A binder for this site on the bacterial plasmid maintenance system killer protein faces a mixed chemical problem. Acidic, basic and hydrophobic side chains lie close together on helices and loops, and polar groups that lose water on burial need new partners.

Target sequence: MIESFSHKGLEKSFEKDDNSGLPAQQVAKIRSIMAQLEAASKPEEMNFPGSDYHPLKGKRKGVYSAKVTGNYRITFRFNKKDGNAFDVNYEDYH

Starting antibody Fv: VH: QVQLVQSGAEVKKPGASVKVSCKAFGYTFTYYYIHWVRQAPGQGLEWVGWIRANRGETNYAQKFQGRVTMTRDTSISTAYMELSRLRSDDTAVYYCARNMAYREYLDIWGQGTMVTVSS VL: DIQMTQSPSSVSASVGDRVTIACRASESIYNLLNWYQQRPGKAPQLLIYAASRLASGVPSRFSGSGSGTDFTLTINSLQPEDFATYYCQQSFHDPYTFGGGTKLEIK

Backbone model:
Amino acid sequence: MIESFSHKGLEKSFEKDDNSGLPAQQVAKIRSIMAQLEAASKPEEMNFPGSDYHPLKGKRKGVYSAKVTGNYRITFRFNKKDGNAFDVNYEDYH
Amino acid sequence: QVQLVQSGAEVKKPGASVKVSCKAFGYTFTYYYIHWVRQAPGQGLEWVGWIRANRGETNYAQKFQGRVTMTRDTSISTAYMELSRLRSDDTAVYYCARNMAYREYLDIWGQGTMVTVSS
Amino acid sequence: DIQMTQSPSSVSASVGDRVTIACRASESIYNLLNWYQQRPGKAPQLLIYAASRLASGVPSRFSGSGSGTDFTLTINSLQPEDFATYYCQQSFHDPYTFGGGTKLEIK
């Protein structure tokens, strides 16, 4: 279950069905990733075909990544106690 | 209180049409999809389709393509399902139910509308 | 379309029993599997979503497990109000498809 966002466009899309803050061509892929993330109880469940799922390292340890397109990713963290996702972001992964 | 309230029972003859309403209370209607699910007497659940309340987009099960039309009126927070060219095997309880975008589960259901098709 | 096979179609049990209901998808649906309870004459109610997460207000004697294609609903220590029909449902692809139902009856 997703508890929080650090990207306003994702938040509007998720909570209000308002996609105006997202690239129109990527909405279908973003929707698929966020639906999977809402259903997930641990980060490894985001490792599905085409996700290019992996944990980040260094200063971003504890952050996980799933591919949208090109260099753009959905990034997220998990709370181990309740299995909920938080700080969900849409970012340029360069 | 969050709820979906449906129109009353309908009795129709074969070849007629029926239009069932589903009015939403206690939540922001345009944030949700409305699904329609039917249940013939003594039978299981069968998905008919959904309408996106925000933009009015629809998706119908192949079985109902060409016979079902789903619409909504956002000013009164109401979804509609119209089924045409009714047959006796369309006799069922028709439920509306909602899901939030990205939450792929039907958390609130209407009370159901019995549609009886008989000659 | 993704076919959902539910078994058994019915089960007789007594108050206090443990019951297990199975649901199988014709292809992987990951954890996008929901369970609904339908009491006689009533609308279905969401019981479990995402294979294992309890819906709000659902007692802890209900649990769900599984991923991929094979899923299980378990009811521990049956109560009188648990005698109902249970449906699994996949939400991975349109059309949403339901299992055939499992009717849980008093022995």
């Amino acid at each position: 279950m997703i508890e929080s966002f650090s990207h306003k466009g994702l938040e509007k899309s998720f909570e209000k069905d308002d996609n105006s803050g997202l690239p129109a061509q990527q909405v279908a892929k973003i929707r698929s990733i966020m639906a999977q993330l809402e259903a997930a109880s641990k980060p490894e469940e985001m490792n599905f075909p085409g996700s290019d799922y992996h944990p980040l390292k260094g200063k971003r340890k504890g952050v996980y990544s799933a591919k949208v397109t090109g260099n753009y990713r959905i990034t997220f963290r998990f709370n181990k106690k309740d299995g909920n996702a938080f700080d969900v972001n849409y970012e340029d992964y360069h | 209180q969050v709820q979906l309230v449906q129109s009353g029972a309908e009795v129709k003859k074969p070849g007629a049409s029926v239009k069932v309403s589903c009015k939403a209370f206690g939540y922001t209607f345009t944030y949700y999809y409305i699904h329609w699910v039917r249940q013939a007497p003594g039978q299981g659940l069968e998905w008919v389709g959904w309408i996106r309340a925000n933009r009015g987009e629809t998706n119908y099960a192949q079985k109902f393509q060409g016979r079902v039309t789903m619409t909504r009126d956002t000013s009164i927070s109401t979804a509609y399902m119209e089924l045409s060219r009714l047959r006796s095997d369309d006799t069922a309880v028709y439920y509306c139910a909602r899901n939030m975008a990205y939450r792929e589960y039907l958390d609130i259901w209407g009370q159901g509308t019995m549609v009886t098709v008989s000659s | 379309d993704i076919q959902m096979t539910q078994s058994p179609s019915s089960v007789s049990a007594s108050v206090g029993d443990r019951v297990t209901i199975a649901c199988r998808a014709s292809e992987s649906i990951y954890n996008l599997l929901n369970w609904y309870q339908q009491r006689p004459g009533k609308a279905p109610q969401l019981l479990i979503y995402a294979a294992s997460r309890l819906a709000s207000g659902v007692p802890s004697r209900f649990s769900g497990s599984g991923s991929g294609t094979d899923f299980t609903l378990t009811i521990n220590s049956l109560q009188p109000e648990d005698f109902a029909t249970y449906y699994c449902q996949q939400s991975f692809h349109d059309p949403y498809t339901f299992g055939g139902g499992t009717k849980l009856e008093i022995k």

Every structure and outcome described here is computed rather than measured. Residues are numbered sequentially along each chain. Each variant is made from, and compared with, the best design so far, called the incumbent.

## Variant 1: heavy-chain Y31R

Applied to the starting design, Y31R yields a looser predicted binder. This CDR-H1 tyrosine rests against target K16. Arginine would bring like charges together, a possible cause, though the variant cannot be placed reliably on the target.

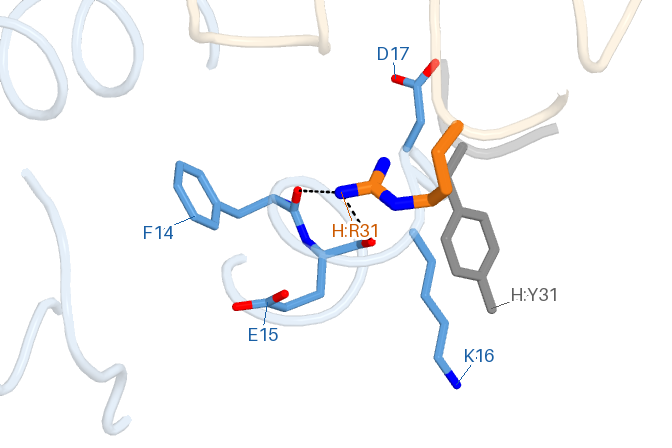
Heavy-chain Y31R, with the old side chain gray, the new one orange, and target E15, K16 and D17 blue. Here and below, any dashes link polar atoms that lie close in one sampled model; the text follows the consensus of the predictions, so the two can differ.

## Variant 2: heavy-chain Y102G

Prediction classes Y102G as strongly affinity-reducing. This CDR-H3 tyrosine hydrogen-bonds to target S13 and nestles against target S13, F14, R31 and M34. Glycine removes the side chain and may loosen the loop; no dependable binding geometry emerges.

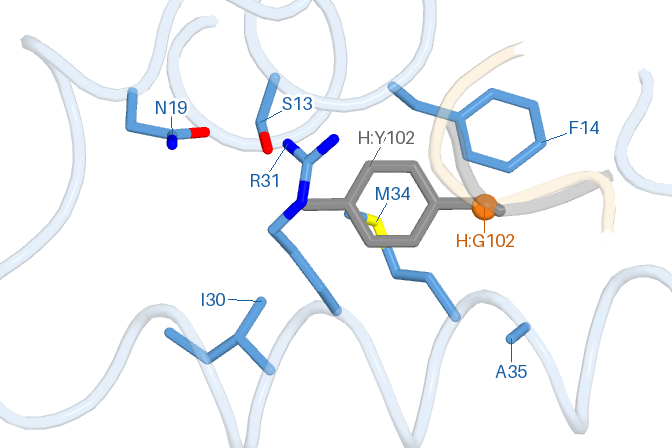
Heavy-chain Y102G with target S13, F14, R31 and M34.

## Variant 3: heavy-chain Y31V, light-chain Y30W

Introduced into the incumbent, these substitutions produce a loss in predicted binding. The heavy-chain tyrosine contacts target K16, while the light-chain one, in CDR-L1, covers target F48 and P49. The new arrangement is uncertain, and neither change can be blamed alone.

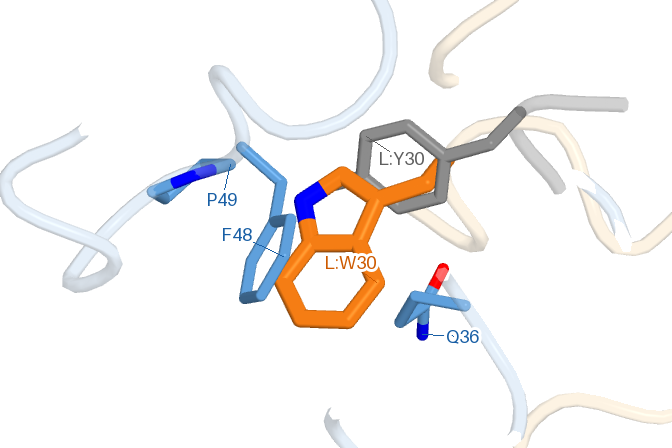
Light-chain Y30W with target Q36, F48 and P49.

## Variant 4: light-chain R53N

Under R53N, predicted affinity drops sharply. This CDR-L2 arginine hydrogen-bonds to target N84 and the backbone of target A40 and G83. Asparagine is probably too short to do the same, although its placement is unresolved.

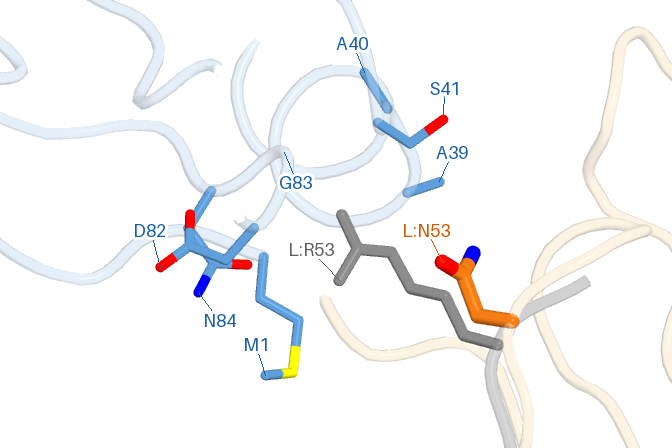
Light-chain R53N with target A40, G83 and N84.

## Variant 5: heavy-chain Y102W

Y102W is predicted to yield a much looser binder. No trustworthy complex results, but the larger ring may not fit where tyrosine sits among target S13, F14, R31 and M34. Aromatic character alone appears insufficient.

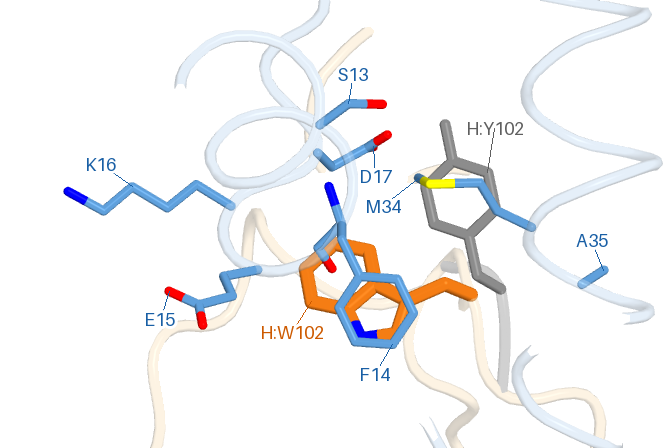
Heavy-chain Y102W, overlaid on the earlier design's pose, with target S13, F14 and M34.

## Variant 6: heavy-chain Y33A and Y102F

This pair is computed to be affinity-reducing. Alanine removes the CDR-H1 side chain that lies against and hydrogen-bonds to target R31, while phenylalanine lacks a hydroxyl to offer target S13. Either loss could matter, and the bound geometry is unclear.

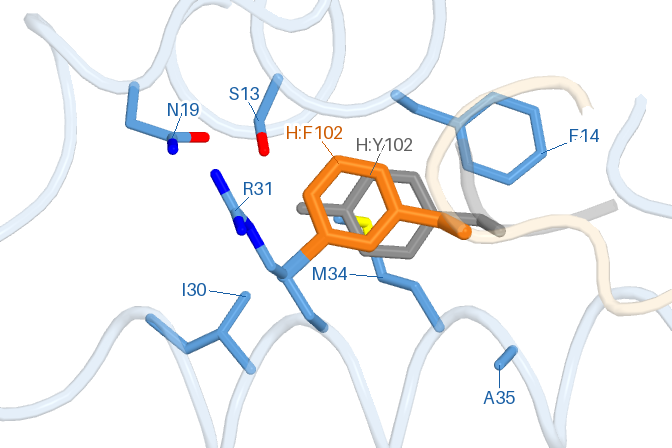
Heavy-chain Y102F with target S13, F14, R31 and M34.

## Variant 7: heavy-chain M100K

Introduced into the incumbent, M100K produces a large gain in predicted binding. The CDR-H3 methionine merely leans on target E15. Lysine keeps that packing and adds a salt bridge and a hydrogen bond to the same residue's backbone. Matching the charge plausibly outweighs the bonds that light-chain R53 loses to target G83 and N84. M100K is carried forward.

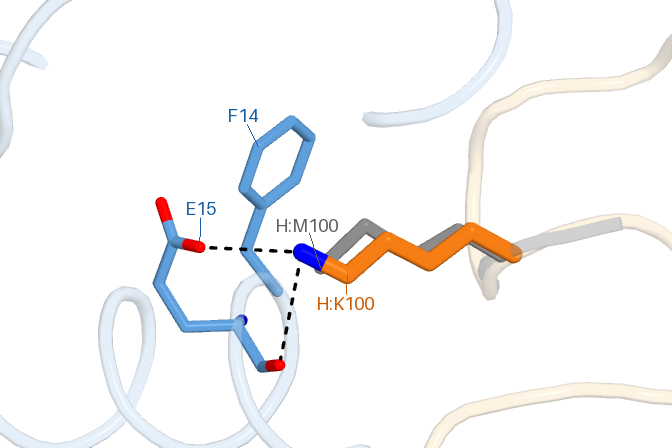
Heavy-chain M100K with target F14 and E15.

## Variant 8: heavy-chain R55S, light-chain N31R

Under these substitutions, predicted affinity goes up, and both are kept. The new CDR-L1 arginine preserves asparagine's contacts with target A39 and turns a hydrogen bond to target E45 into a salt bridge. Heavy-chain position 55, in CDR-H2, makes no lasting contact either way.

Elsewhere, light-chain R53 gains backbone bonds to target E38 and A39, and heavy-chain R103 trades its salt bridge with target E38 for a backbone bond to target F14. The new charge pair is a likely contributor, but its effect is not isolated.

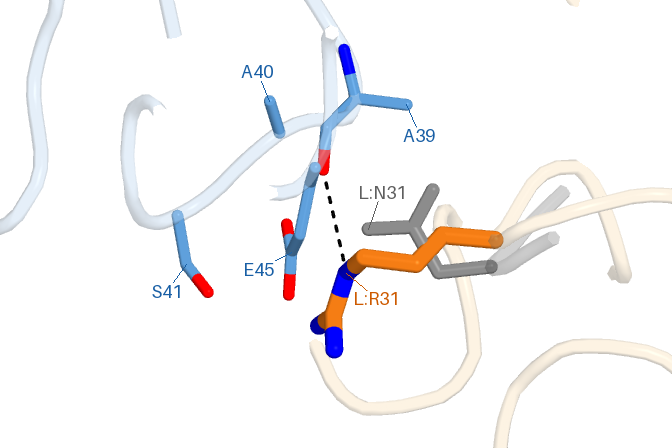
Light-chain N31R with target A39 and E45.

## Variant 9: heavy-chain Y31M and E104Y

Together, these yield a much looser predicted binder. Methionine still touches target K16, but the new CDR-H3 tyrosine gives up glutamate's salt bridge with target R31 for contact with target A35. Heavy-chain R52 also ends up near target R31, suggesting a cost from uncompensated positive charge.

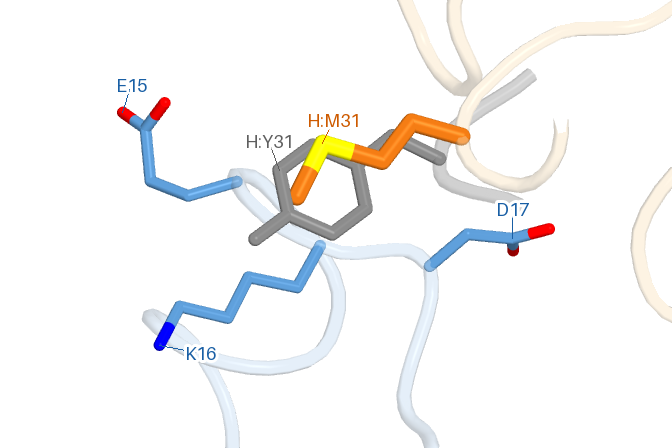
Heavy-chain Y31M with target E15, K16 and D17.

## Variant 10: heavy-chain W50E and Y102L

Prediction classes this pair as strongly affinity-reducing. The CDR-H2 tryptophan grazes target R31, whereas glutamate finds no stable partner. Leucine retains packing with target F14, R31 and M34 but loses target S13. The salt bridge from heavy-chain E104 to target R31 also disappears, so several losses may combine.

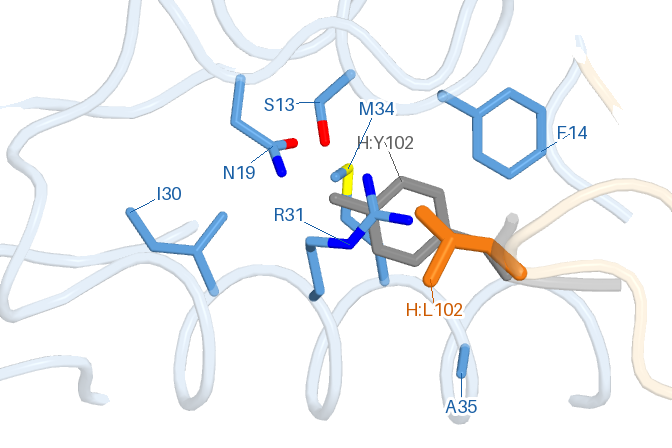
Heavy-chain Y102L with target S13, F14, R31 and M34.

## Variant 11: heavy-chain A101K

In the incumbent, A101K produces a large loss in predicted binding. This CDR-H3 alanine sits against target D17, so lysine might seem complementary. The variant has no reliable placement; perhaps there is too little room for a long side chain.

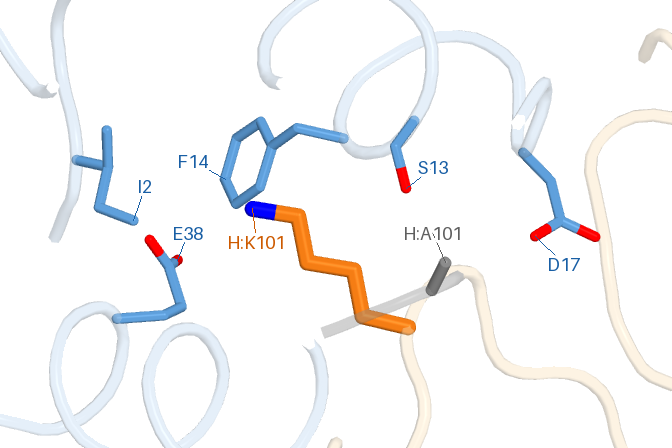
Heavy-chain A101K, overlaid on the earlier design's pose, with target S13, F14 and D17.

## Variant 12: light-chain F92L

Under F92L, predicted affinity holds about steady. Both side chains at this CDR-L3 position only brush target Q36, so little seems to be at stake. The incumbent keeps its phenylalanine.

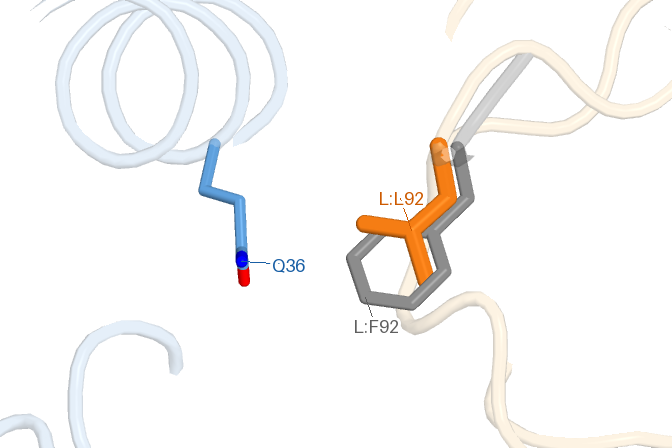
Light-chain F92L with target Q36.

## Variant 13: heavy-chain R52I, light-chain R31N

These substitutions are expected to yield a far looser binder. The CDR-H2 arginine holds target D17 through a salt bridge and a backbone hydrogen bond, and the light-chain arginine pairs with target E45. The new geometry is uncertain, but neutral replacements can form neither salt bridge, a plausible explanation.

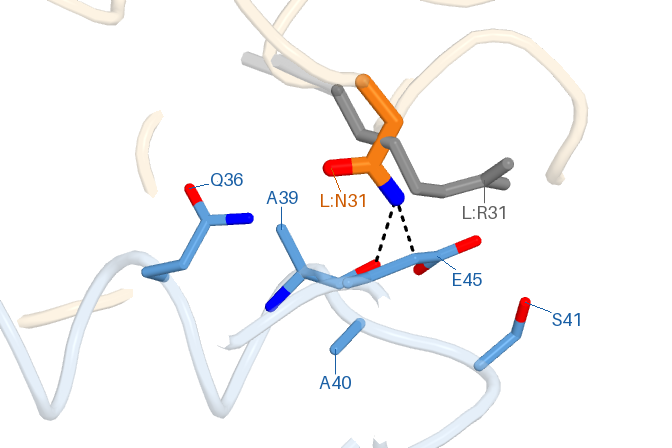
Light-chain R31N with target A39 and E45.

## Variant 14: heavy-chain N99L, light-chain H93S

This pair is computed to be affinity-enhancing, and both join the incumbent. Neither original residue contacts the target consistently. The CDR-H3 leucine just reaches target R31, and the CDR-L3 serine has no steady partner, so direct contacts explain little.

The benefit may be indirect. Heavy-chain Y31 gains packing with target E15, and heavy-chain A101 with target R31. Heavy-chain K100 takes over the backbone bond to target F14 from heavy-chain R103, while losing its own salt bridge.

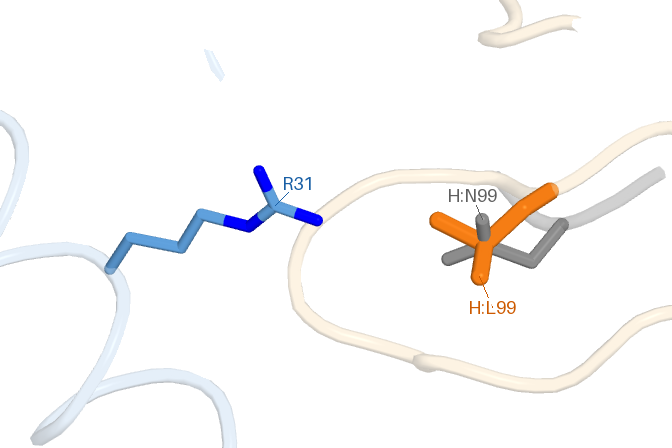
Heavy-chain N99L with target R31.

## Variant 15: heavy-chain N54D and R103K

Introduced together, these produce a large loss in modelled binding. In CDR-H2, aspartate forfeits asparagine's backbone bond to target D17, possibly through charge repulsion, and heavy-chain R52 releases that residue too. The incumbent's CDR-H3 arginine lies against target F14 and E38, again forming a salt bridge with the latter; lysine keeps only the E38 packing. Either substitution could be responsible.

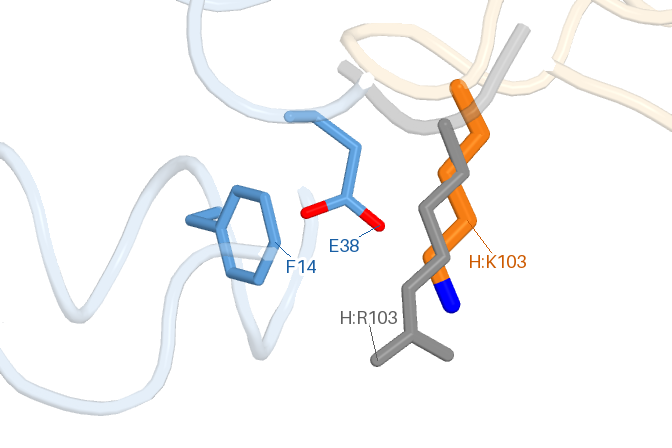
Heavy-chain R103K with target F14 and E38.

## Variant 16: heavy-chain Y102L and E104L

Under this pair, predicted affinity falls steeply. The leucines preserve much of the packing but lose the hydrogen bond to target S13 and the salt bridge with target R31. Heavy-chain Y33 also lets go of target R31. Hydrophobic contact apparently cannot replace this polar network.

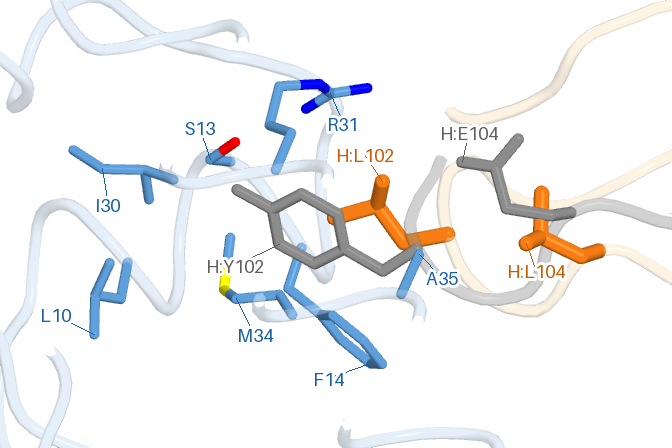
Heavy-chain Y102L and E104L with target S13, F14, R31, M34 and A35.

## Variant 17: heavy-chain R103N

Applied to the incumbent, R103N yields a much looser predicted binder. Asparagine hydrogen-bonds to target E38 but loses arginine's salt bridge and its packing against target F14 and E38. Heavy-chain Y31 and K100 shed contacts as well. Both reach and charge probably matter.

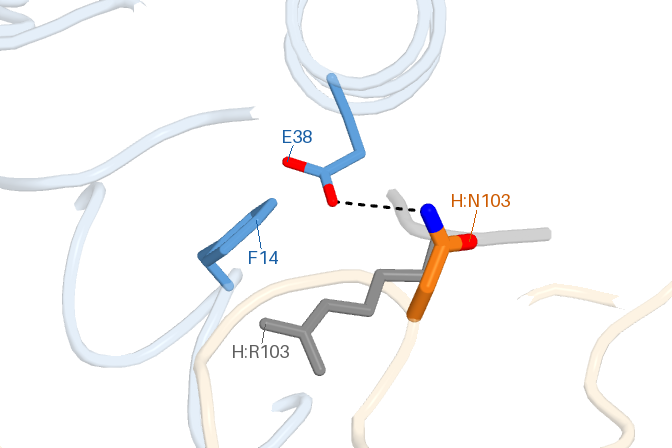
Heavy-chain R103N with target F14 and E38.

## What the predictions favor

The best design overall is variant 14, predicted to bind far better than the start. It carries heavy-chain R55S, N99L and M100K with light-chain N31R and H93S.

Its sequence: VH: QVQLVQSGAEVKKPGASVKVSCKAFGYTFTYYYIHWVRQAPGQGLEWVGWIRANSGETNYAQKFQGRVTMTRDTSISTAYMELSRLRSDDTAVYYCARLKAYREYLDIWGQGTMVTVSS VL: DIQMTQSPSSVSASVGDRVTIACRASESIYRLLNWYQQRPGKAPQLLIYAASRLASGVPSRFSGSGSGTDFTLTINSLQPEDFATYYCQQSFSDPYTFGGGTKLEIK

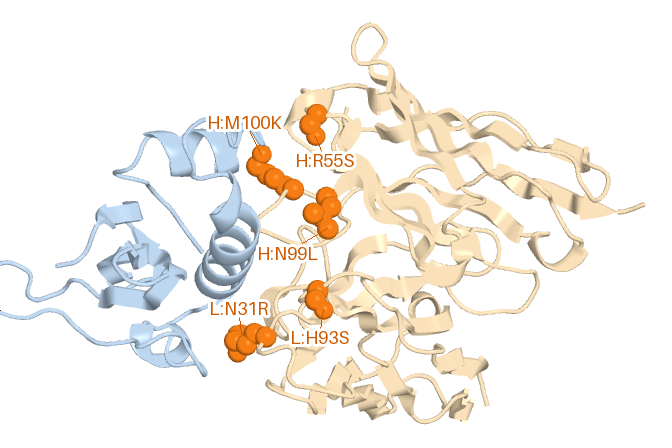
The final complex, with the target pale blue, the binder pale orange, and side chains that differ from the start as orange spheres.

The predictions favor an interface centered on heavy-chain CDR-H3: lysine at 100 beside target E15, a small residue at 101, tyrosine at 102 to combine packing with a bond to target S13, arginine at 103 for target F14 and E38, and glutamate at 104 for target R31.

Around this core, they favor heavy-chain Y31 against target K16, heavy-chain Y33 against target R31, and heavy-chain R52 and N54 facing target D17. On the light chain, Y30 covers target F48 and P49, while arginines at 31 and 53 reach target E45 and the backbone around target A39. Several of these preferences rest only on paired substitutions.

The changes to avoid are those that remove charge partners, bring like charges together, shorten the contacting arginines, or greatly alter side-chain size at heavy-chain positions 101 and 102.